Researcher: A phenylalanine on a helix of the quinol monooxygenase YgiN, from Alphaproteobacteria, sits among hydrophobic side chains from a nanobody's CDR3.

The target is: MITEIATVEIKPGTEQEFEAAVEKASAISGVPGNYGVQLHRSIQNPTRYRVMSRWESVAHHHAFRDSPQAQEYFALVGPFLMGTPEVEHTETVLATF

The starting nanobody is: EVQLVESGGGLVEAGGSLRLSCVASGLDIGKHPMAWFRQVPGQEREFVSHISGKDGSTYYADSVKGRFTISRDNAKNAMYLQMNELKPDDTAVYYCAAFVFYDYGDSSEGFKIFWGQGTQVTVSS

Co-folded model of the target and the binder:
Amino acid sequence: MITEIATVEIKPGTEQEFEAAVEKASAISGVPGNYGVQLHRSIQNPTRYRVMSRWESVAHHHAFRDSPQAQEYFALVGPFLMGTPEVEHTETVLATF
Amino acid sequence: EVQLVESGGGLVEAGGSLRLSCVASGLDIGKHPMAWFRQVPGQEREFVSHISGKDGSTYYADSVKGRFTISRDNAKNAMYLQMNELKPDDTAVYYCAAFVFYDYGDSSEGFKIFWGQGTQVTVSS
């Protein structure tokens, strides 16, 4: 079980539309090994977001990239992105909540 | 420089057929997931069909399943969409897309979406 953390910048003034697009894209079913998504907006820089996705493994996330579900996902959210998202895969080593 | 160029659109009567082509340069389409999308002015872009970059498996939106067939020819670096039993509701601009994922440095990954210019398909009733 891993957490993917994607840092994205979006076009200023499109925050509500981007958030709605992420919600719609996250409802796409049939994504093997995905356990959920959280979207966090930076308080300090409100056009910057963190997309936190829980995956069974890094391999499941990479298989998603090749899937039709990923293409639908990125077609929905891609119009709002400024630049290339920065992605890191992490393990939870401590959780107190 | 990556370029995707669609062709094969046009005017066709309902029930007819068209074959769209997407020729790529600067990218080996056999190594990346590829898709067709369509868009009616004033509406959101709609997924139509996908072909896997890994094993060539295919996937279709329910609205076109059984009527459309996606394929590719790696030697020509081209992707195709065979559209049969066309309906007025299939009228749209059709785009091919390539989804390219790559790493930045040691700790991050990224992606780019390359779109073609689009080709108009018009189905008359």
């Amino acid at each position: 079980m891993i957490t993917e953390i994607a840092t994205v910048e979006i076009k200023p003034g499109t925050e509500q539309e981007f958030e709605a697009a992420v919600e719609k894209a996250s409802a796409i079913s049939g994504v093997p090994g995905n356990y959920g998504v959280q979207l966090h907006r930076s308080i300090q820089n409100p056009t910057r977001y963190r997309v936190m996705s829980r995956w069974e493994s890094v391999a499941h996330h990479h298989a998603f990239r090749d899937s039709p579900q990923a293409q639908e996902y990125f077609a929905l959210v891609g119009p709002f992105l400024m630049g290339t998202p920065e992605v890191e895969h992490t393990e939870t080593v401590l959780a107190t909540f | 420089e990556v370029q995707l160029v669609e062709s094969g659109g046009g005017l066709v009567e309902a029930g007819g057929s068209l074959r769209l082509s997407c020729v790529a340069s600067g990218l080996d389409i056999g190594k990346h997931p590829m898709a067709w999308f369509r868009q009616v002015p004033g509406q959101e872009r709609e997924f139509v069909s996908h072909i896997s970059g890994k094993d060539g498996s295919t996937y279709y939106a329910d609205s076109v399943k059984g009527r459309f067939t996606i394929s590719r020819d790696n030697a020509k670096n081209a992707m195709y969409l065979q559209m049969n039993e066309l309906k007025p509701d299939d009228t749209a601009v059709y785009y091919c897309a390539a989804f390219v994922f790559y790493d930045y440095g040691d700790s991050s990954e990224g992606f780019k979406i390359f779109w073609g210019q689009g080709t108009q398909v018009t189905v008359s009733s």

How do they meet?

Modeller: Every structure and binding outcome here is computed, not measured. Numbering is sequential along each chain, without an antibody scheme. That phenylalanine is target F74. CDR3 covers it and reaches target R65 and the strand around V87. CDR2 gathers around target D66 and P68, while the framework rests against the helix bearing Q71 and A75.

Researcher: Binder I113, in CDR3, rests on target F74. Would binding suffer with I113->Q?

Modeller: Yes, predicted binding suffers badly, and no reliable pose emerges. In these particular surroundings, glutamine may give up a hydrophobic contact without finding partners for its amide.

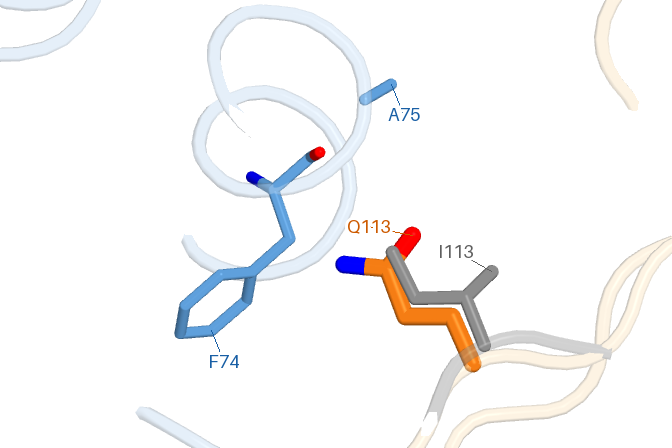
I113->Q overlaid on the earlier pose, with the old side chain gray, the new one orange, and target F74 and A75 blue. Each close-up shows one of several predicted models, with close polar atoms joined by dashes; the text counts only contacts that most of the models share.

Researcher: Binder F99, also in CDR3, lies against target Q71 and F74. Should F99->L be adopted?

Modeller: Yes, it is predicted to boost binding, and the variant becomes the incumbent, our best design so far. L99 keeps both contacts and adds target A70, while binder A35 now meets Q71. The smaller hydrophobic side chain probably lets the helix settle closer.

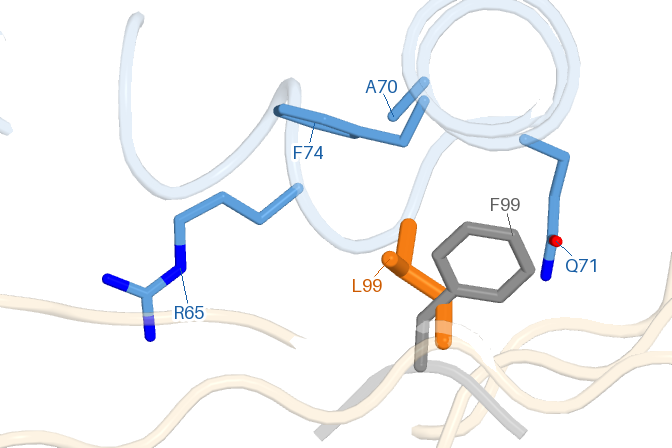
F99->L with target R65, A70, Q71 and F74.

Researcher: Binder P33 touches target D66 and hydrogen-bonds through its backbone to Q71. Binder F101 contacts target R65 and F74, and G110 grazes target T84 and P85. Would P33->M, F101->Y and G110->D together outcompete the incumbent?

Modeller: No, they are expected to lose heavily, with no dependable pose. Added bulk or charge could be responsible, but no single change can be blamed.

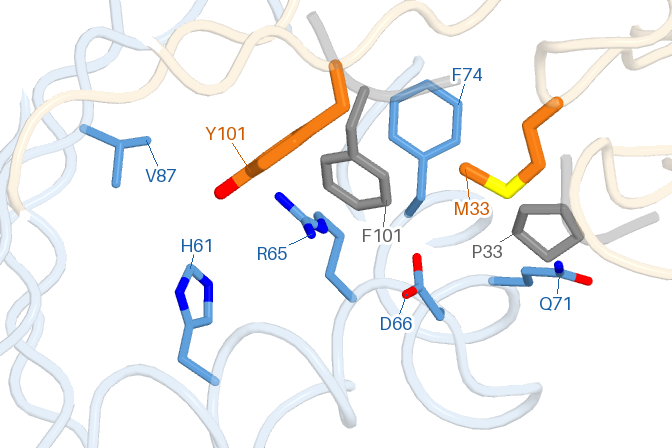
F101->Y and P33->M with target R65, D66, Q71 and F74.

Researcher: True or false: P33->N alone, in CDR1 against target D66 and Q71, would cost binding.

Modeller: False; modelled binding is retained, though the incumbent stays. N33 still touches D66 and hydrogen-bonds to the target's R65 backbone. Binder S107 gains a backbone bond to target V87, but binder S52 and G53 lose theirs to D66. Gains and losses may cancel.

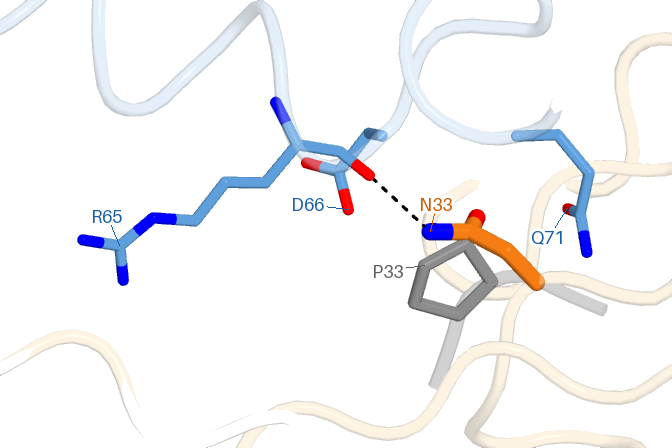
P33->N with target R65, D66 and Q71.

Researcher: Binder Y59, in CDR2, leans on target P68. Would Y59->I hurt?

Modeller: Yes, computed binding weakens. I59 still touches P68, so the contacts alone don't explain it. A flat aromatic face may suit the proline ring better than a branched chain does.

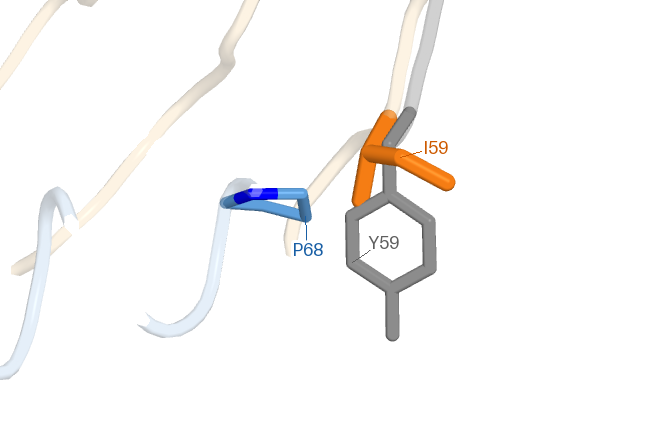
Y59->I with target P68.

Researcher: Binder S52, in the same loop, hydrogen-bonds to target D66. Should S52->H go in?

Modeller: No, it severely undermines predicted binding, leaving no trustworthy pose. Histidine is probably too bulky to stand in for the small hydroxyl beside D66.

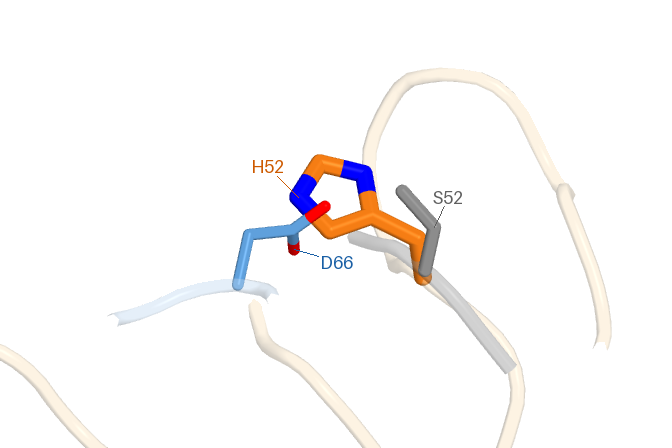
S52->H overlaid on the earlier pose, with target D66.

Researcher: In the incumbent, binder I113 contacts target A75. Would the I113->F variant outcompete it?

Modeller: Plausibly not; the predictions are evenly matched, so isoleucine stays. F113 spreads across target Q71, F74 and A75, but more hydrophobic coverage here apparently adds little.

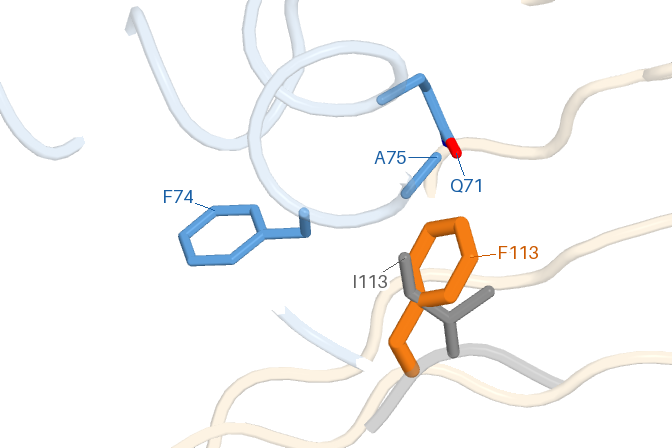
I113->F with target Q71, F74 and A75.

Researcher: Binder E109, in CDR3, hydrogen-bonds to target H62, forms a salt bridge with R65 and touches V87. True or false: E109->Y would cost binding.

Modeller: False; predicted binding holds, without displacing the incumbent. Y109 lies against R65 and V87, and its ring may compensate for the lost polar bonds.

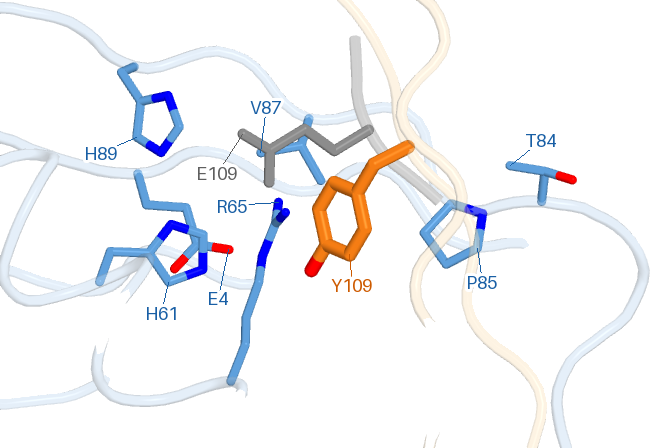
E109->Y with target R65, V87 and H89.

Researcher: Binder F111, in CDR3, nestles against target F74, L81 and P85. Would binding suffer with F111->M?

Modeller: No, it is expected to hold steady, and phenylalanine stays. M111 loses L81 but keeps F74 and P85, suggesting that a flexible hydrophobic chain can do the ring's job.

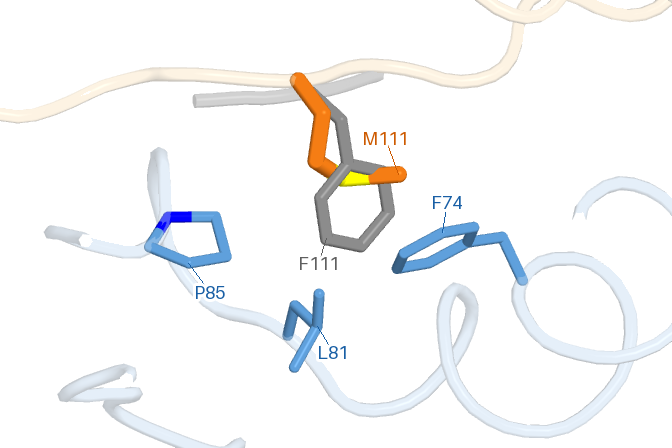
F111->M with target F74, L81 and P85.

Researcher: Binder G53 bonds through its backbone to target D66, E109 engages target H62, R65 and V87, and G110 skims target T84 and P85. Should G53->S, E109->D and G110->W be adopted together?

Modeller: No, modelled binding falls. S53 adds a hydrogen bond to D66 and W110 settles on T84 and P85, but D109 loses H62 and R65, and binder Y104 leaves T84. The shorter acid or the bulky tryptophan may shift CDR3; this round cannot separate them.

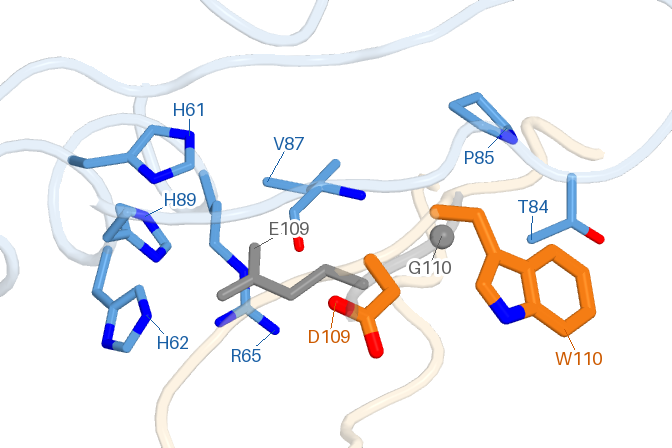
E109->D and G110->W with target H62, R65, T84 and P85.

Researcher: Binder S52 bonds to target D66, Y59 covers target P68, and E109 pairs with target R65. Would S52->A, Y59->R and E109->D beat the incumbent?

Modeller: No, they are predicted to lose by a wide margin. A52 cannot make the hydroxyl's bond, and binder D55 now sits near the like-charged D66. R59 still touches P68, while D109 keeps the salt bridge but loses target H62. Poorer chemistry around D66 is one plausible cause among several.

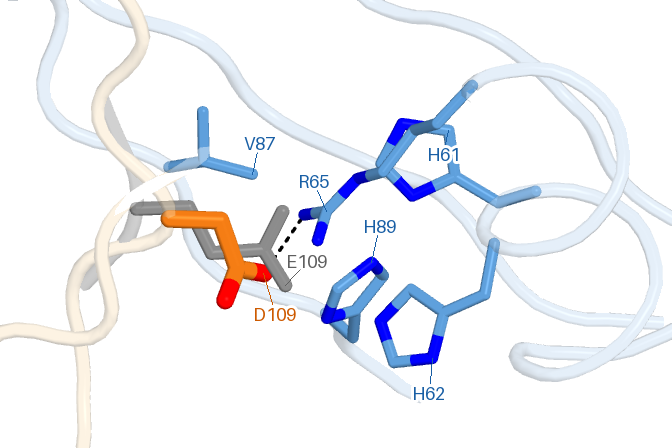
E109->D with target H62, R65 and V87.

Researcher: Binder K54 brushes target D66, Y59 meets target P68, and L99 sits against target A70, Q71 and F74. True or false: K54->R, Y59->L and L99->P would cost binding.

Modeller: True, the computed loss is large, and no convincing pose remains. Proline might distort the base of CDR3, and removing the aromatic ring at 59 could contribute.

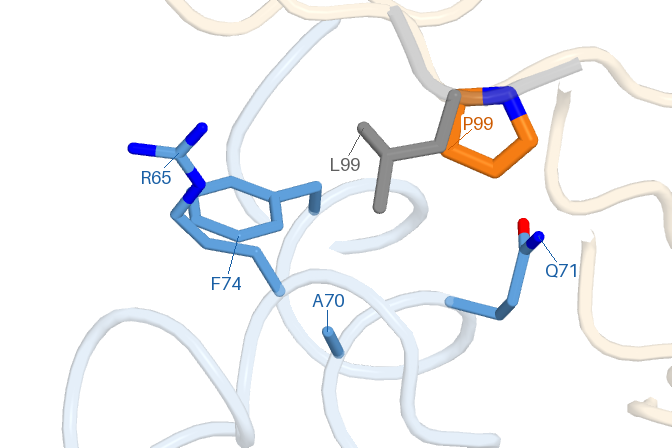
L99->P overlaid on the earlier pose, with target A70, Q71 and F74.

Researcher: With L99 in place, binder I113 rests on target A75. If I113->Q were made now, would binding suffer?

Modeller: No, predicted binding actually improves, giving a new incumbent. Q113 hydrogen-bonds to the backbone of target Q71 and A75 and to the Q71 side chain, and touches F74. Binder H50 and Y104 lose their packing against target Q71 and T84, respectively. Only F99->L distinguishes this from the first round, so leucine probably makes room for the amide to reach its partners.

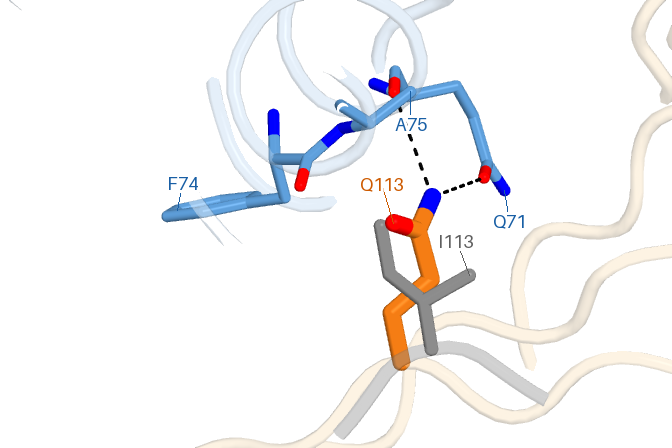
I113->Q with target Q71, F74 and A75.

Researcher: In CDR3, F101 contacts target R65, Y102 has no lasting contact, and S108 grazes target V87. Should F101->W, Y102->W and S108->T go in?

Modeller: Yes, they boost modelled binding, and all join the incumbent. W101 stays on R65, W102 reaches target T84, and T108 still only brushes V87. The larger rings may cover more surface, though no change is isolated.

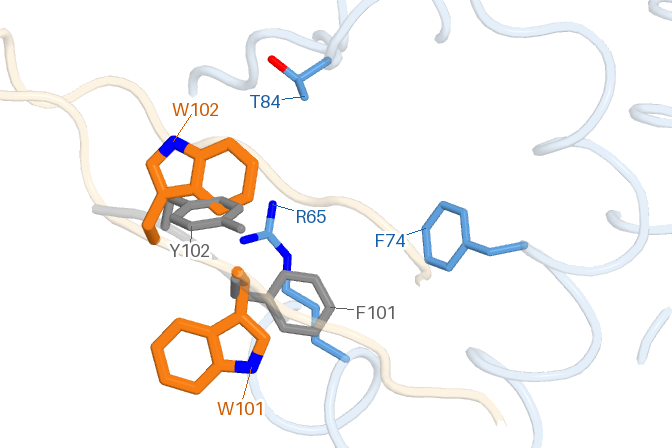
F101->W and Y102->W with target R65, F74 and T84.

Researcher: Binder Y104 now hydrogen-bonds to target T84, while its CDR3 neighbour G105 has no steady partner. Would Y104->L with G105->P outcompete the incumbent?

Modeller: Yes, it is predicted to, and both changes carry forward. L104 rests against target E86, while P105 makes no lasting contact. Leucine may fit the strand better, or proline may stiffen the loop in a useful shape.

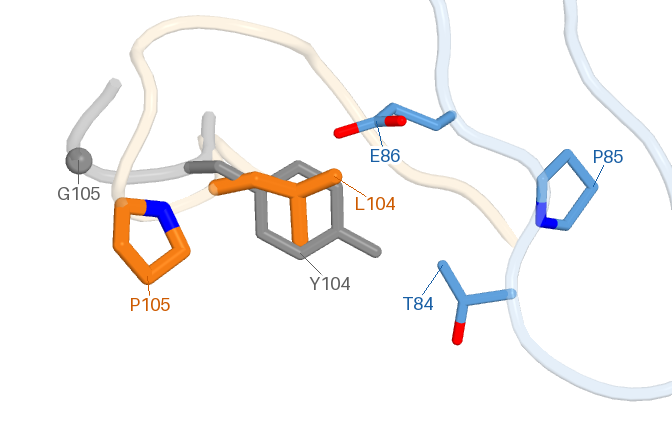
Y104->L and G105->P with target T84, P85 and E86.

Researcher: Binder P33 still meets target D66 and Q71, and binder D106 lies near the like-charged target E86. True or false: P33->N with D106->N would cost binding.

Modeller: True, predicted binding drops sharply. N106 has no steady contact, and N33 adds a bond to the target's R65 backbone. Despite other gains, binder G53 loses its bond to D66, L104 leaves E86, and Q113 leaves target F74. P33->N was neutral earlier, so the cause could be D106->N, the pairing or the altered CDR3.

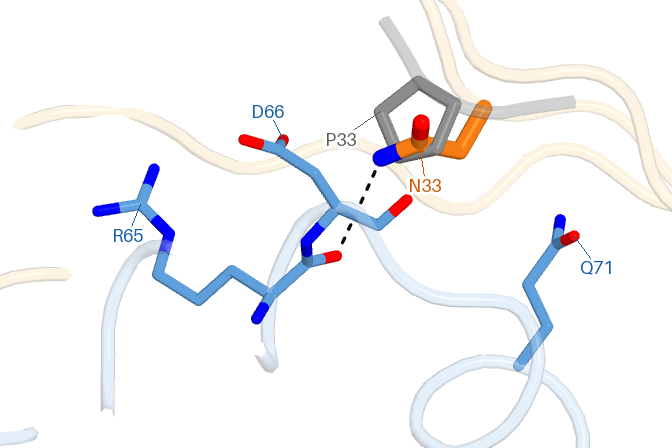
P33->N with target R65, D66 and Q71.

Researcher: Binder G30, in CDR1, makes no consistent target contact. Would G30->S weaken binding?

Modeller: No, computed binding holds steady, and the incumbent stands. S30 also stays clear of the target, which probably explains it.

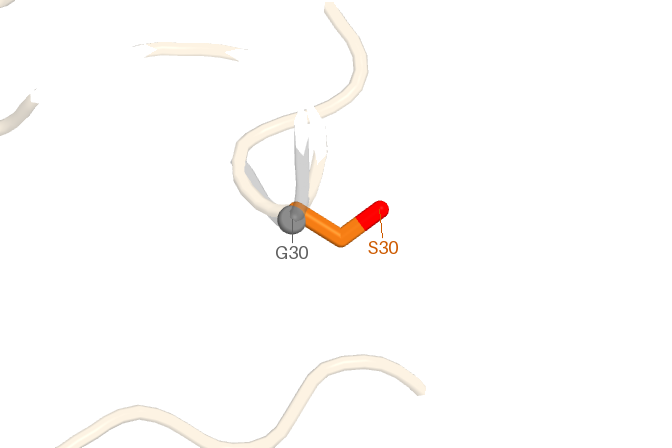
G30->S, with no target residue near enough to draw.

Researcher: Binder K112, in CDR3, also lacks a steady partner. Should K112->R go in?

Modeller: It is optional; predicted binding is about the same, and lysine stays. Arginine preserves the charge and likewise finds no lasting contact.

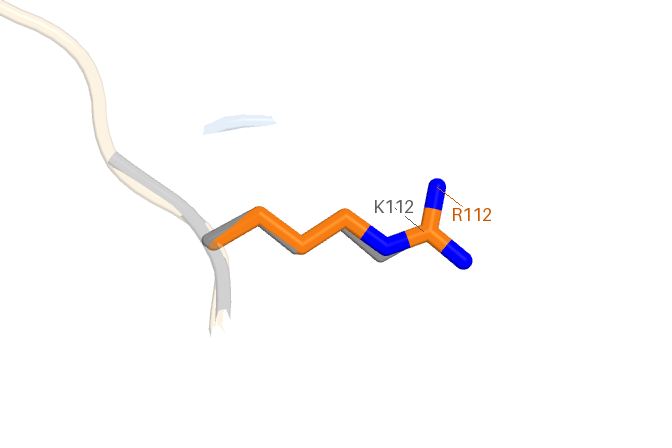
K112->R, with no target residue close enough to show.

Researcher: Binder W101 lies on target R65, G110 skims target T84 and P85, and F111 contacts target F74, P85 and V87. Would W101->Q, G110->M and F111->K outcompete the incumbent?

Modeller: No, they are expected to lose badly, with no credible pose. Removing both aromatic rings and bringing a charge to a hydrophobic patch is a likely cause, though each change's share is unknown.

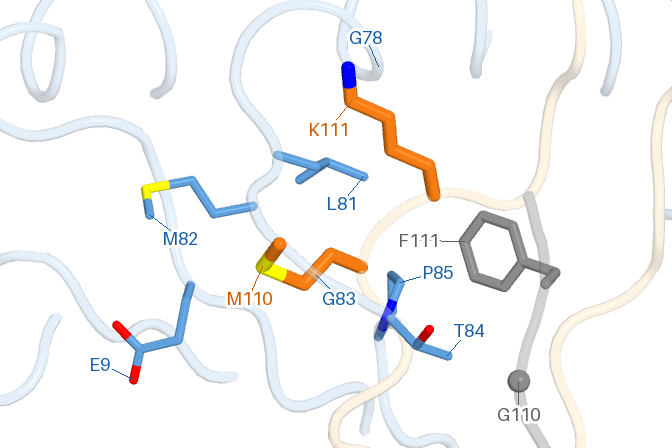
F111->K and G110->M overlaid on the earlier pose, with target L81, T84 and P85.

Researcher: Which design comes out best overall?

Modeller: The one carrying F99->L, F101->W, Y102->W, Y104->L, G105->P, S108->T and I113->Q, all in CDR3. It is predicted to bind far better than the start, with a confidently modelled interface.

Its sequence is: EVQLVESGGGLVEAGGSLRLSCVASGLDIGKHPMAWFRQVPGQEREFVSHISGKDGSTYYADSVKGRFTISRDNAKNAMYLQMNELKPDDTAVYYCAALVWWDLPDSTEGFKQFWGQGTQVTVSS

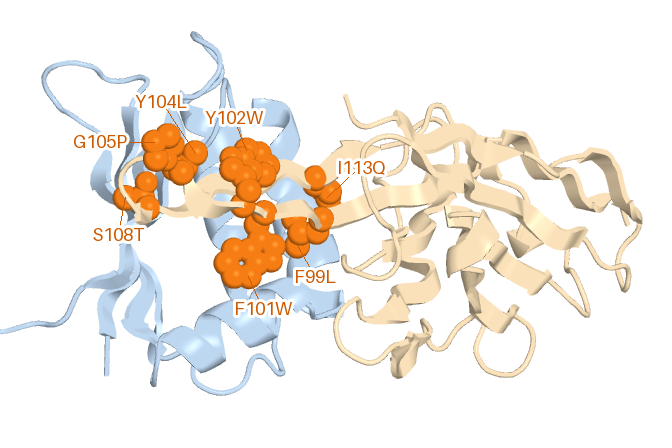
The whole final complex, with the target pale blue, the binder pale orange, and side chains that differ from the start as orange spheres.

Researcher: What does this target want from a binder?

Modeller: Around target Q71 and F74, the predictions favor leucine at binder position 99, a hydrogen-bonding glutamine at 113 once that leucine is present, and a hydrophobic side chain at 111, either phenylalanine or methionine. Target D66 suits the small hydroxyl of binder S52 and the backbone of G53, and target P68 suits the ring of binder Y59.

Along target R65 and T84 to V87, they favor binder W101, W102 and T108 as a group, and L104 with P105 as a pair. Binder position 109 accepts glutamate or tyrosine. Framework F37, F47 and W115 support the helix and E44 pairs with target K24, but none of those is varied.

The predictions argue against histidine at binder 52, isoleucine at 59, and Q113 alongside F99. Proline at 99, asparagine at 106, aspartate at 109, lysine at 111 and replacements for G110 appear only in losing combinations, so each is a suspect without being individually established. Extra contacts alone do not reliably improve predicted binding, and a change is best judged alongside its neighbours.